Engineer: The binder covers a mostly helical surface of the enoyl-ACP reductase-like protein from Scopulibacillus darangshiensis, along with an exposed strand and nearby loops.

The target sequence is MIKVNGNQDNEQPSLENWEKVIRINLTSGFVVAKAALPHLMQTQGSIVTVASIAGIRSGPTLSAYCASKAGVIALTQSIAVDYAEQKVRANAVCPGWVKTEMANEEMASLAKDTGETLEQAYKRVTKLIPARRPSNPEEIANAIAWLISPEASFITGAVVPVDGGSLTVDVGMTAFM

The starting minibinder, 63 residues long, is MSDLNLVKSVVLPVDSSQADIREEVRKQIAKRFDDDIESVVKEKDDDGKVVKVDLFKRDDDDE

Modelled complex:
Amino acid sequence: MIKVNGNQDNEQPSLENWEKVIRINLTSGFVVAKAALPHLMQTQGSIVTVASIAGIRSGPTLSAYCASKAGVIALTQSIAVDYAEQKVRANAVCPGWVKTEMANEEMASLAKDTGETLEQAYKRVTKLIPARRPSNPEEIANAIAWLISPEASFITGAVVPVDGGSLTVDVGMTAFM
Amino acid sequence: MSDLNLVKSVVLPVDSSQADIREEVRKQIAKRFDDDIESVVKEKDDDGKVVKVDLFKRDDDDE
């Protein structure tokens, strides 16, 4: 969610909304992992979770979302540590902006508020990302499919940004980009 | 995993090539990324004869 600036008393989410975000983004992933683990141990399987760069670096007005995605990363690493002896692998991908139909709808709504086209809004939010664009779903899918595959057999507990370099750039140095 | 938010189960014979399994998994994930995929779980069936890759979405906002 993109937040409007200019209000000195910006509110944090209500407790109810906080709990909803945690349930949708974090508890849901825990429930899947808990249900899957007996089968994963029996078959020496693997799990990849979809976190976000927001779980590592924050943006304005996103406390519940950022906390939930940081929780997914921690949960993934805990599973990796706890079940590696049973040959279960657990890894997280951390996308940045991904150009999906749902993201397009949200961005178009925000672009309308600022008088921008959808394309202009995506350029604005990705202008300081080294790759200068959002990813496509195929790019995230490639990373997930790789981590699930036997080609990643010794990779567990990894936190893999798929973000066009967003986490790599020093925010203070973006003044020279 | 009957009460989970499963959106797709990719099932292939265990003797399928690694390349074929990876490509099919990639396509199904990419195709469904708008479904808010939260977890992808790879395992085998009880008999060890198929590879099963399950795609789960996060809970809905109105739940």

How do they fit together?

Analyst: The binder's second strand pairs with target residues Ser46 to Val50, while its first helix lies against the target's Pro137 to Ile148 helix. All structures and binding outcomes here are predictions, with no measured affinities behind them.

Engineer: Assuming D34T/K42L were built, would it beat the starting design?

Analyst: Probably not; it is predicted to fall short. The binder's loop residue Asp34 hydrogen-bonds to target Thr100 and the backbone of Glu101 and Met102, whereas threonine only grazes Thr100. On the strand, Leu42 keeps lysine's backbone bond to target Ser46 and its contact with Ile148. The lost loop bonds are a plausible cause, though the mutations aren't separated.

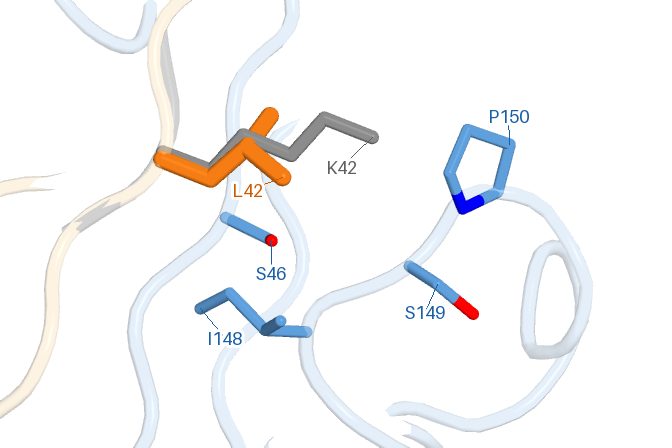
K42L near target Ser46, Ile148 and Pro150, with the old side chain gray, the new one orange and target residues blue. The close-ups each come from a single predicted structure, whose polar contacts are dashed; a bond that most other predictions lack is treated as absent in the text.

Engineer: Is D46A worse at binding than the starting design?

Analyst: No, they're predicted to be comparable. The binder's Asp46, in a loop, only brushes target Gln42, and alanine makes no lasting contact, so there seems little to lose.

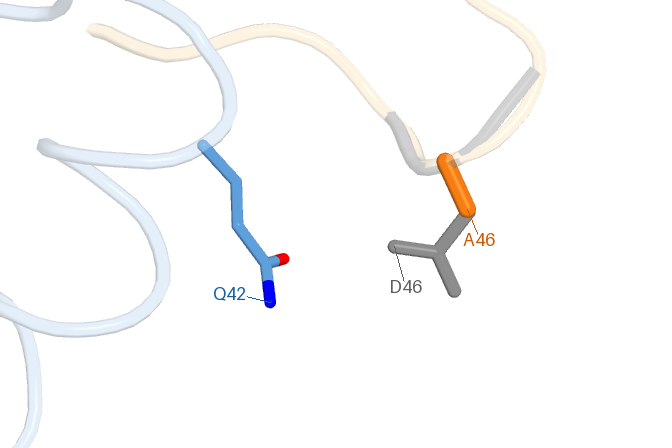
D46A beside target Gln42.

Engineer: Does K42R make a better or a worse binder?

Analyst: A better one, by prediction. Arginine preserves the backbone bond to target Ser46 and the packing on Ile148, and also reaches Pro150. Its longer, flat-ended side chain may cover that edge more fully. K42R becomes the incumbent, the best design so far and the base for further mutations.

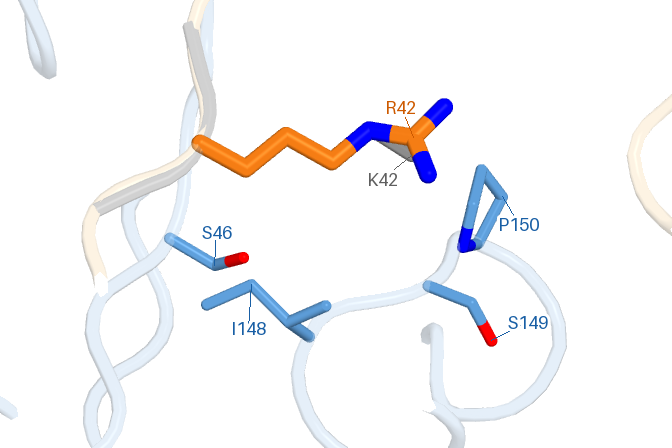
K42R with target Ser46, Ile148, Ser149 and Pro150.

Engineer: After D3Y, does the binder attach better?

Analyst: No, it is expected to attach about as before. Near the binder's N-terminus, Asp3 has no stable contact, while tyrosine rests on target Val31. The binder's Asp61 loses its salt bridge to target Lys20, which may offset that gain.

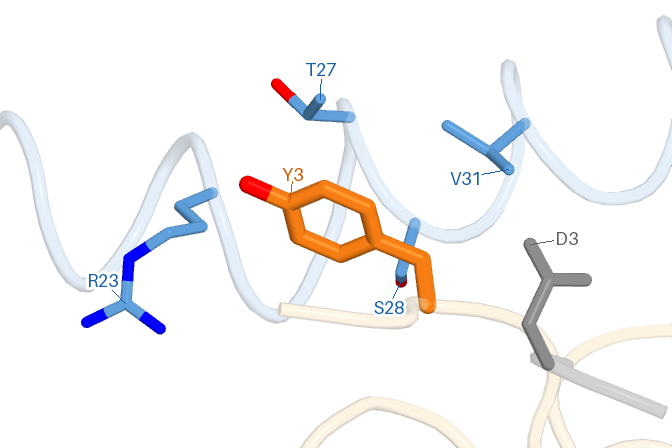
D3Y near target Arg23, Thr27, Ser28 and Val31, with the old binder overlaid on the new pose.

Engineer: What does E38Q/E43Y do to the strength of the complex?

Analyst: It is predicted to strengthen it. Both mutations lie on the pairing strand. Like glutamate, Gln38 hydrogen-bonds to target Ser28 and the backbone of Gly29 and pairs with Val50, but it adds bonds to the backbone of Ile24 and Asn25. A neutral amide may suit this spot, since it can donate to backbone carbonyls and has no charge to bury. Tyr43 lies against target His39, as glutamate does. Neither mutation can take sole credit, and both join K42R in the new incumbent.

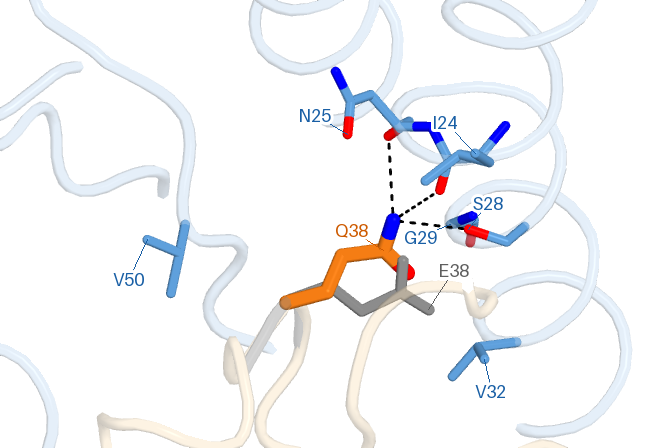
E38Q among target Ile24, Asn25, Ser28, Gly29 and Val50.

Engineer: Does S39T gain or lose affinity against that incumbent?

Analyst: Neither; predicted affinity is conserved. On the binder's strand, Ser39 skims the target, while threonine's extra methyl lets it pack against target Val32 and Ile47. The binder's Val41 loses contact with target Leu40, so this may be an even trade.

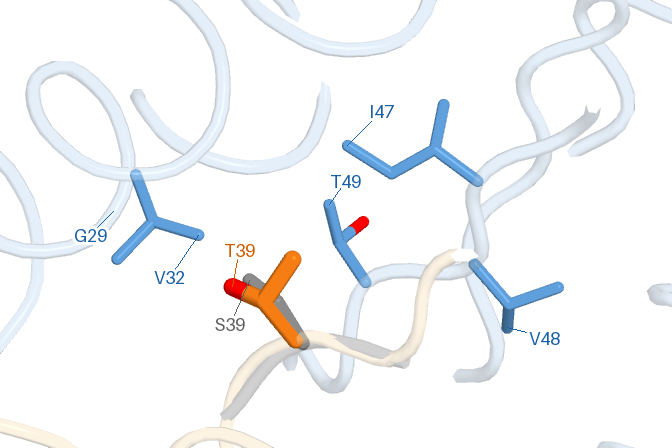
S39T near target Val32, Ile47, Val48 and Thr49.

Engineer: Would V40F/R42F beat the incumbent?

Analyst: Probably not; it is computed to bind less well. Both positions keep their backbone pairing. Phe40 retains target Ile144 but exchanges Ile148 for Val50, while Phe42 gives up Pro150 and spreads over Ser46, Val48, Ile144 and Ile148. The binder's helix contacts shift, and its Asp34 loses hold of target Glu101. Two rings may crowd this patch, though either could be responsible.

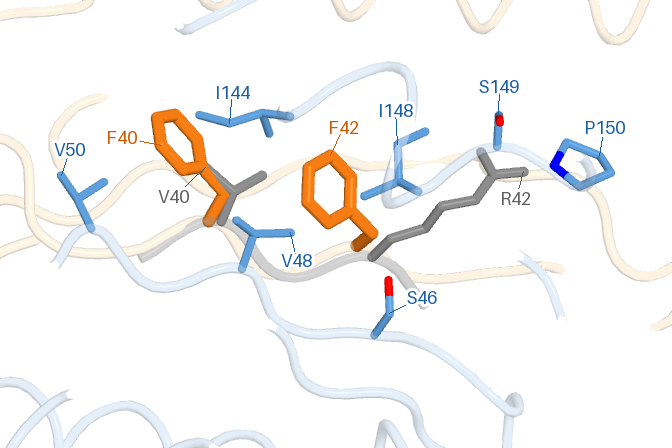
V40F/R42F against target Val48, Val50, Ile144 and Ile148.

Engineer: Is F56P worse at binding than the incumbent?

Analyst: Yes, it is predicted to be far worse. Phe56, on the binder's third strand, packs against target Val32, and with proline no reliable bound arrangement emerges. Proline removes the aromatic ring and the backbone NH that strands use for pairing, so the fold may suffer along with the contact.

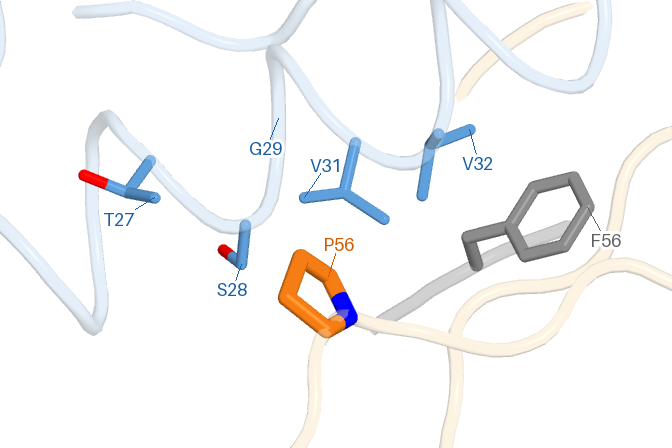
F56P near target Ser28, Val31 and Val32, with the variant overlaid on the earlier design's pose.

Engineer: Does K44A make the binder better or worse?

Analyst: Neither; it stays comparable in the predictions. On the pairing strand, lysine and alanine both touch target Thr43 and hydrogen-bond to it through their backbone, so the long charged side chain appears dispensable.

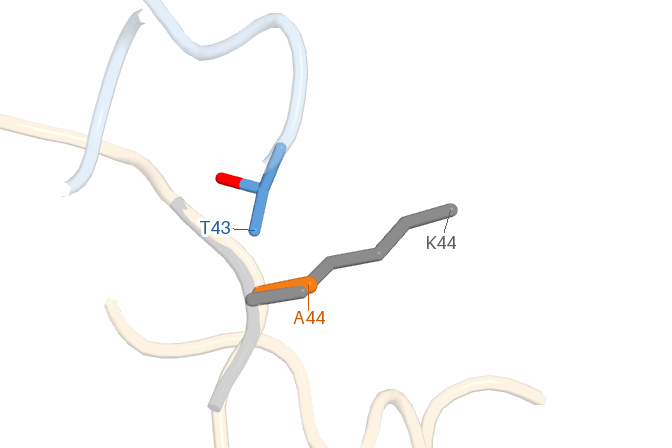
K44A beside target Thr43.

Engineer: Does the binder attach better after V40I/D59E?

Analyst: No, its expected grip is about the same. Ile40 repeats valine's pairing with target Val48 and packing on Ile144 and Ile148. In the binder's tail, Asp59 touches target Ile24 and Ser28; the longer glutamate leaves Ser28 and forms a salt bridge with Arg23. Exposed salt bridges often add little, because water competes for both charges.

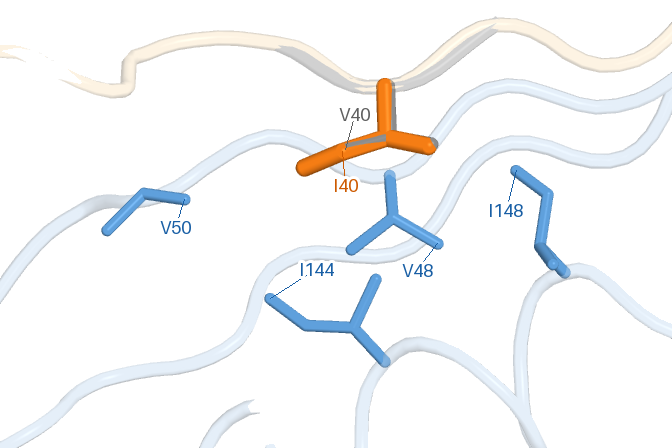
V40I with target Val48, Val50, Ile144 and Ile148.

Engineer: What does V40I alone do to the complex?

Analyst: Nothing notable to its predicted strength. The strand pairing and both target isoleucine contacts persist, suggesting that this hydrophobic patch accepts either branched side chain.

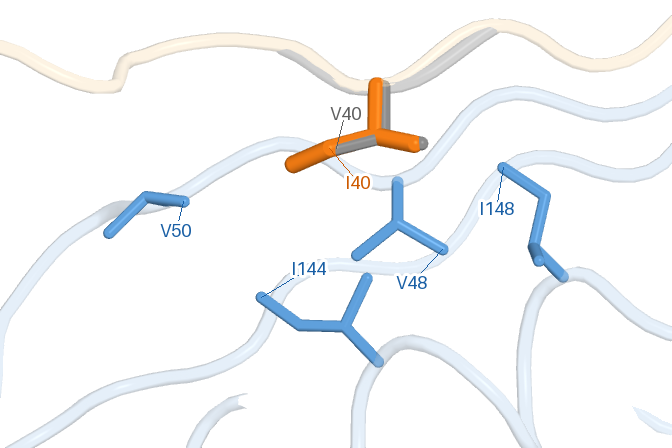
V40I near target Ile144 and Ile148.

Engineer: Does A30R gain or lose affinity?

Analyst: Neither, according to the predictions. Ala30 on the binder's helix touches target Glu138. Arginine forms a salt bridge with it and also reaches Pro137, but the cost of restraining and dehydrating a flexible side chain may cancel the benefit.

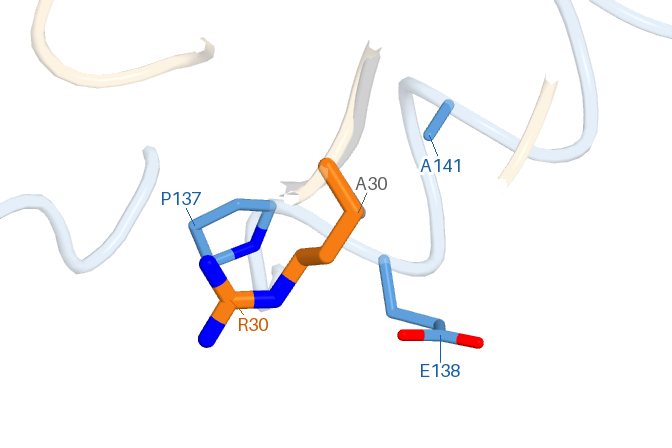
A30R beside target Pro137, Glu138 and Ala141.

Engineer: If D34N were built, would it beat the incumbent?

Analyst: Probably not; they're predicted to be even. Asparagine loses the hydrogen bond to target Thr100 and shifts its packing from Glu101 to Met102, but still bonds to the backbone of both. Since threonine loses those backbone bonds in the weaker D34T/K42L design, they may matter more than the charge.

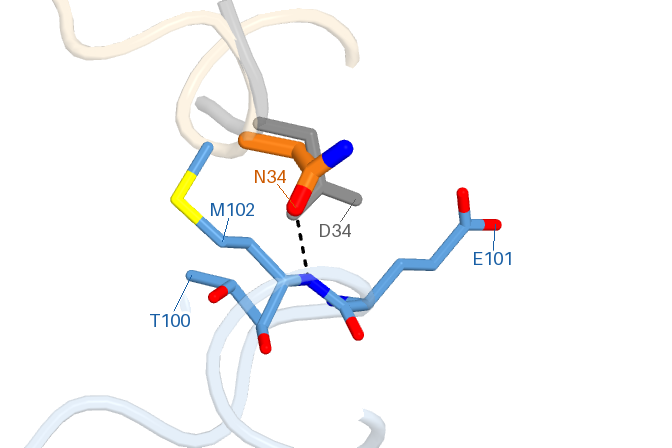
D34N with target Thr100, Glu101 and Met102.

Engineer: Is Q38N worse than the incumbent?

Analyst: No, their modelled binding is comparable. The shorter amide keeps the bond to target Ser28 and the pairing with Val50, but loses the backbone bonds to Ile24, Asn25 and Gly29. Those therefore look dispensable. If this position contributes to the E38Q/E43Y gain, removal of the charge is the likelier reason.

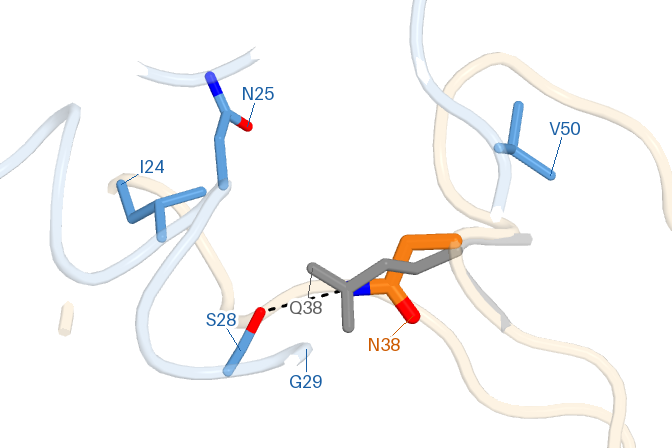
Q38N among target Ile24, Asn25, Ser28, Gly29 and Val50.

Engineer: Does D3Y/K44A give a better or a worse binder?

Analyst: Neither; the predictions put it level with the incumbent. Unlike aspartate, Tyr3 packs on the target, here across Arg23, Thr27, Ser28 and Val31, while Ala44 keeps lysine's contacts with target Thr43. The contacts don't explain why the added coverage brings no gain.

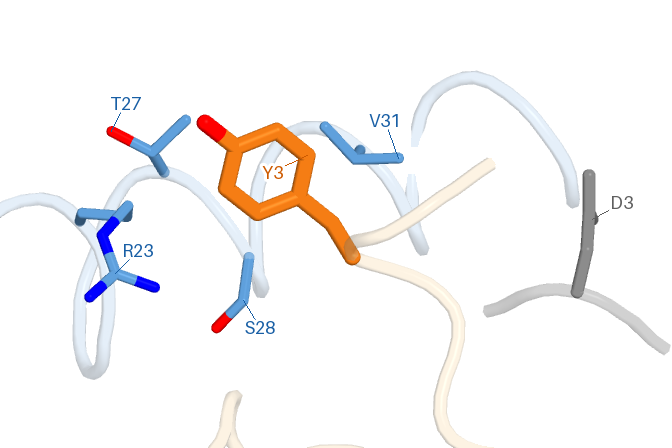
D3Y against target Arg23, Thr27, Ser28 and Val31, with the old binder overlaid on the new pose.

Engineer: After D46T, does the binder attach better?

Analyst: No, it is expected to hold about as before. Threonine, like aspartate, only grazes target Gln42. Together with the alanine result, that suggests this binder loop position contributes little.

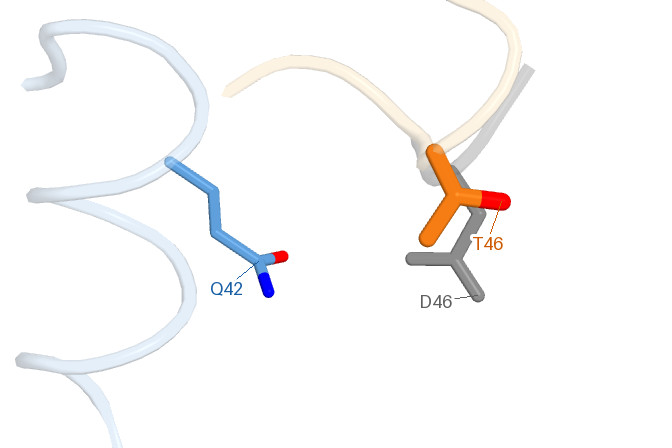
D46T beside target Gln42.

Engineer: What does R22M do to the strength of the complex?

Analyst: Nothing notable is predicted. On the binder's helix, Arg22 touches target Ala145 and forms a salt bridge with Glu151. Methionine instead lies against Trp146 and Ser149, so packing may compensate for the lost charge pair.

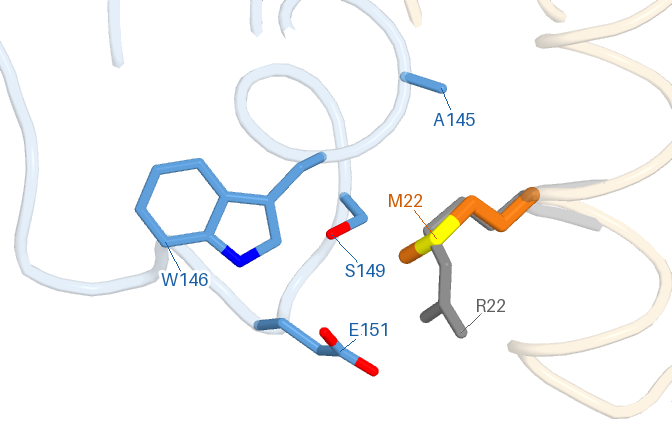
R22M near target Ala145, Trp146, Ser149 and Glu151.

Engineer: Which design is best overall?

Analyst: The one carrying E38Q/K42R/E43Y, which has a confidently modelled interface and is predicted to bind far better than the start.

Its sequence is MSDLNLVKSVVLPVDSSQADIREEVRKQIAKRFDDDIQSVVRYKDDDGKVVKVDLFKRDDDDE

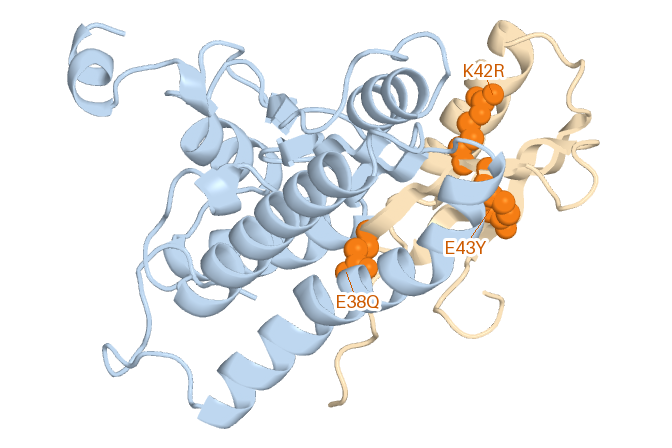
The final complex, with the target pale blue, the binder pale orange and side chains that differ from the start as orange spheres.

Engineer: What does this target want from a binder?

Analyst: The predictions favor a strand whose positions 38, 40 and 42 pair with target Val50, Val48 and Ser46. They favor arginine over lysine at 42, and accept valine or isoleucine at 40. A neutral amide at 38 with tyrosine at 43 does better than two glutamates. At 34, aspartate or asparagine holds the backbone of target Glu101 and Met102.

The best model also rests on hydrophobic contacts: binder Phe56 on target Val32, binder Val41 on target Leu40 and Ile47, and binder Val25, Ile29 and Phe33 along the target's Pro137 to Ile148 helix. Of these binder positions, only 56 is varied.

The predictions argue against proline at 56 above all, and against the pairs V40F/R42F and D34T/K42L. Binder positions 3, 22, 30, 39, 44, 46 and 59 tolerate the mutations tried, but extra contacts or salt bridges there bring no predicted gain.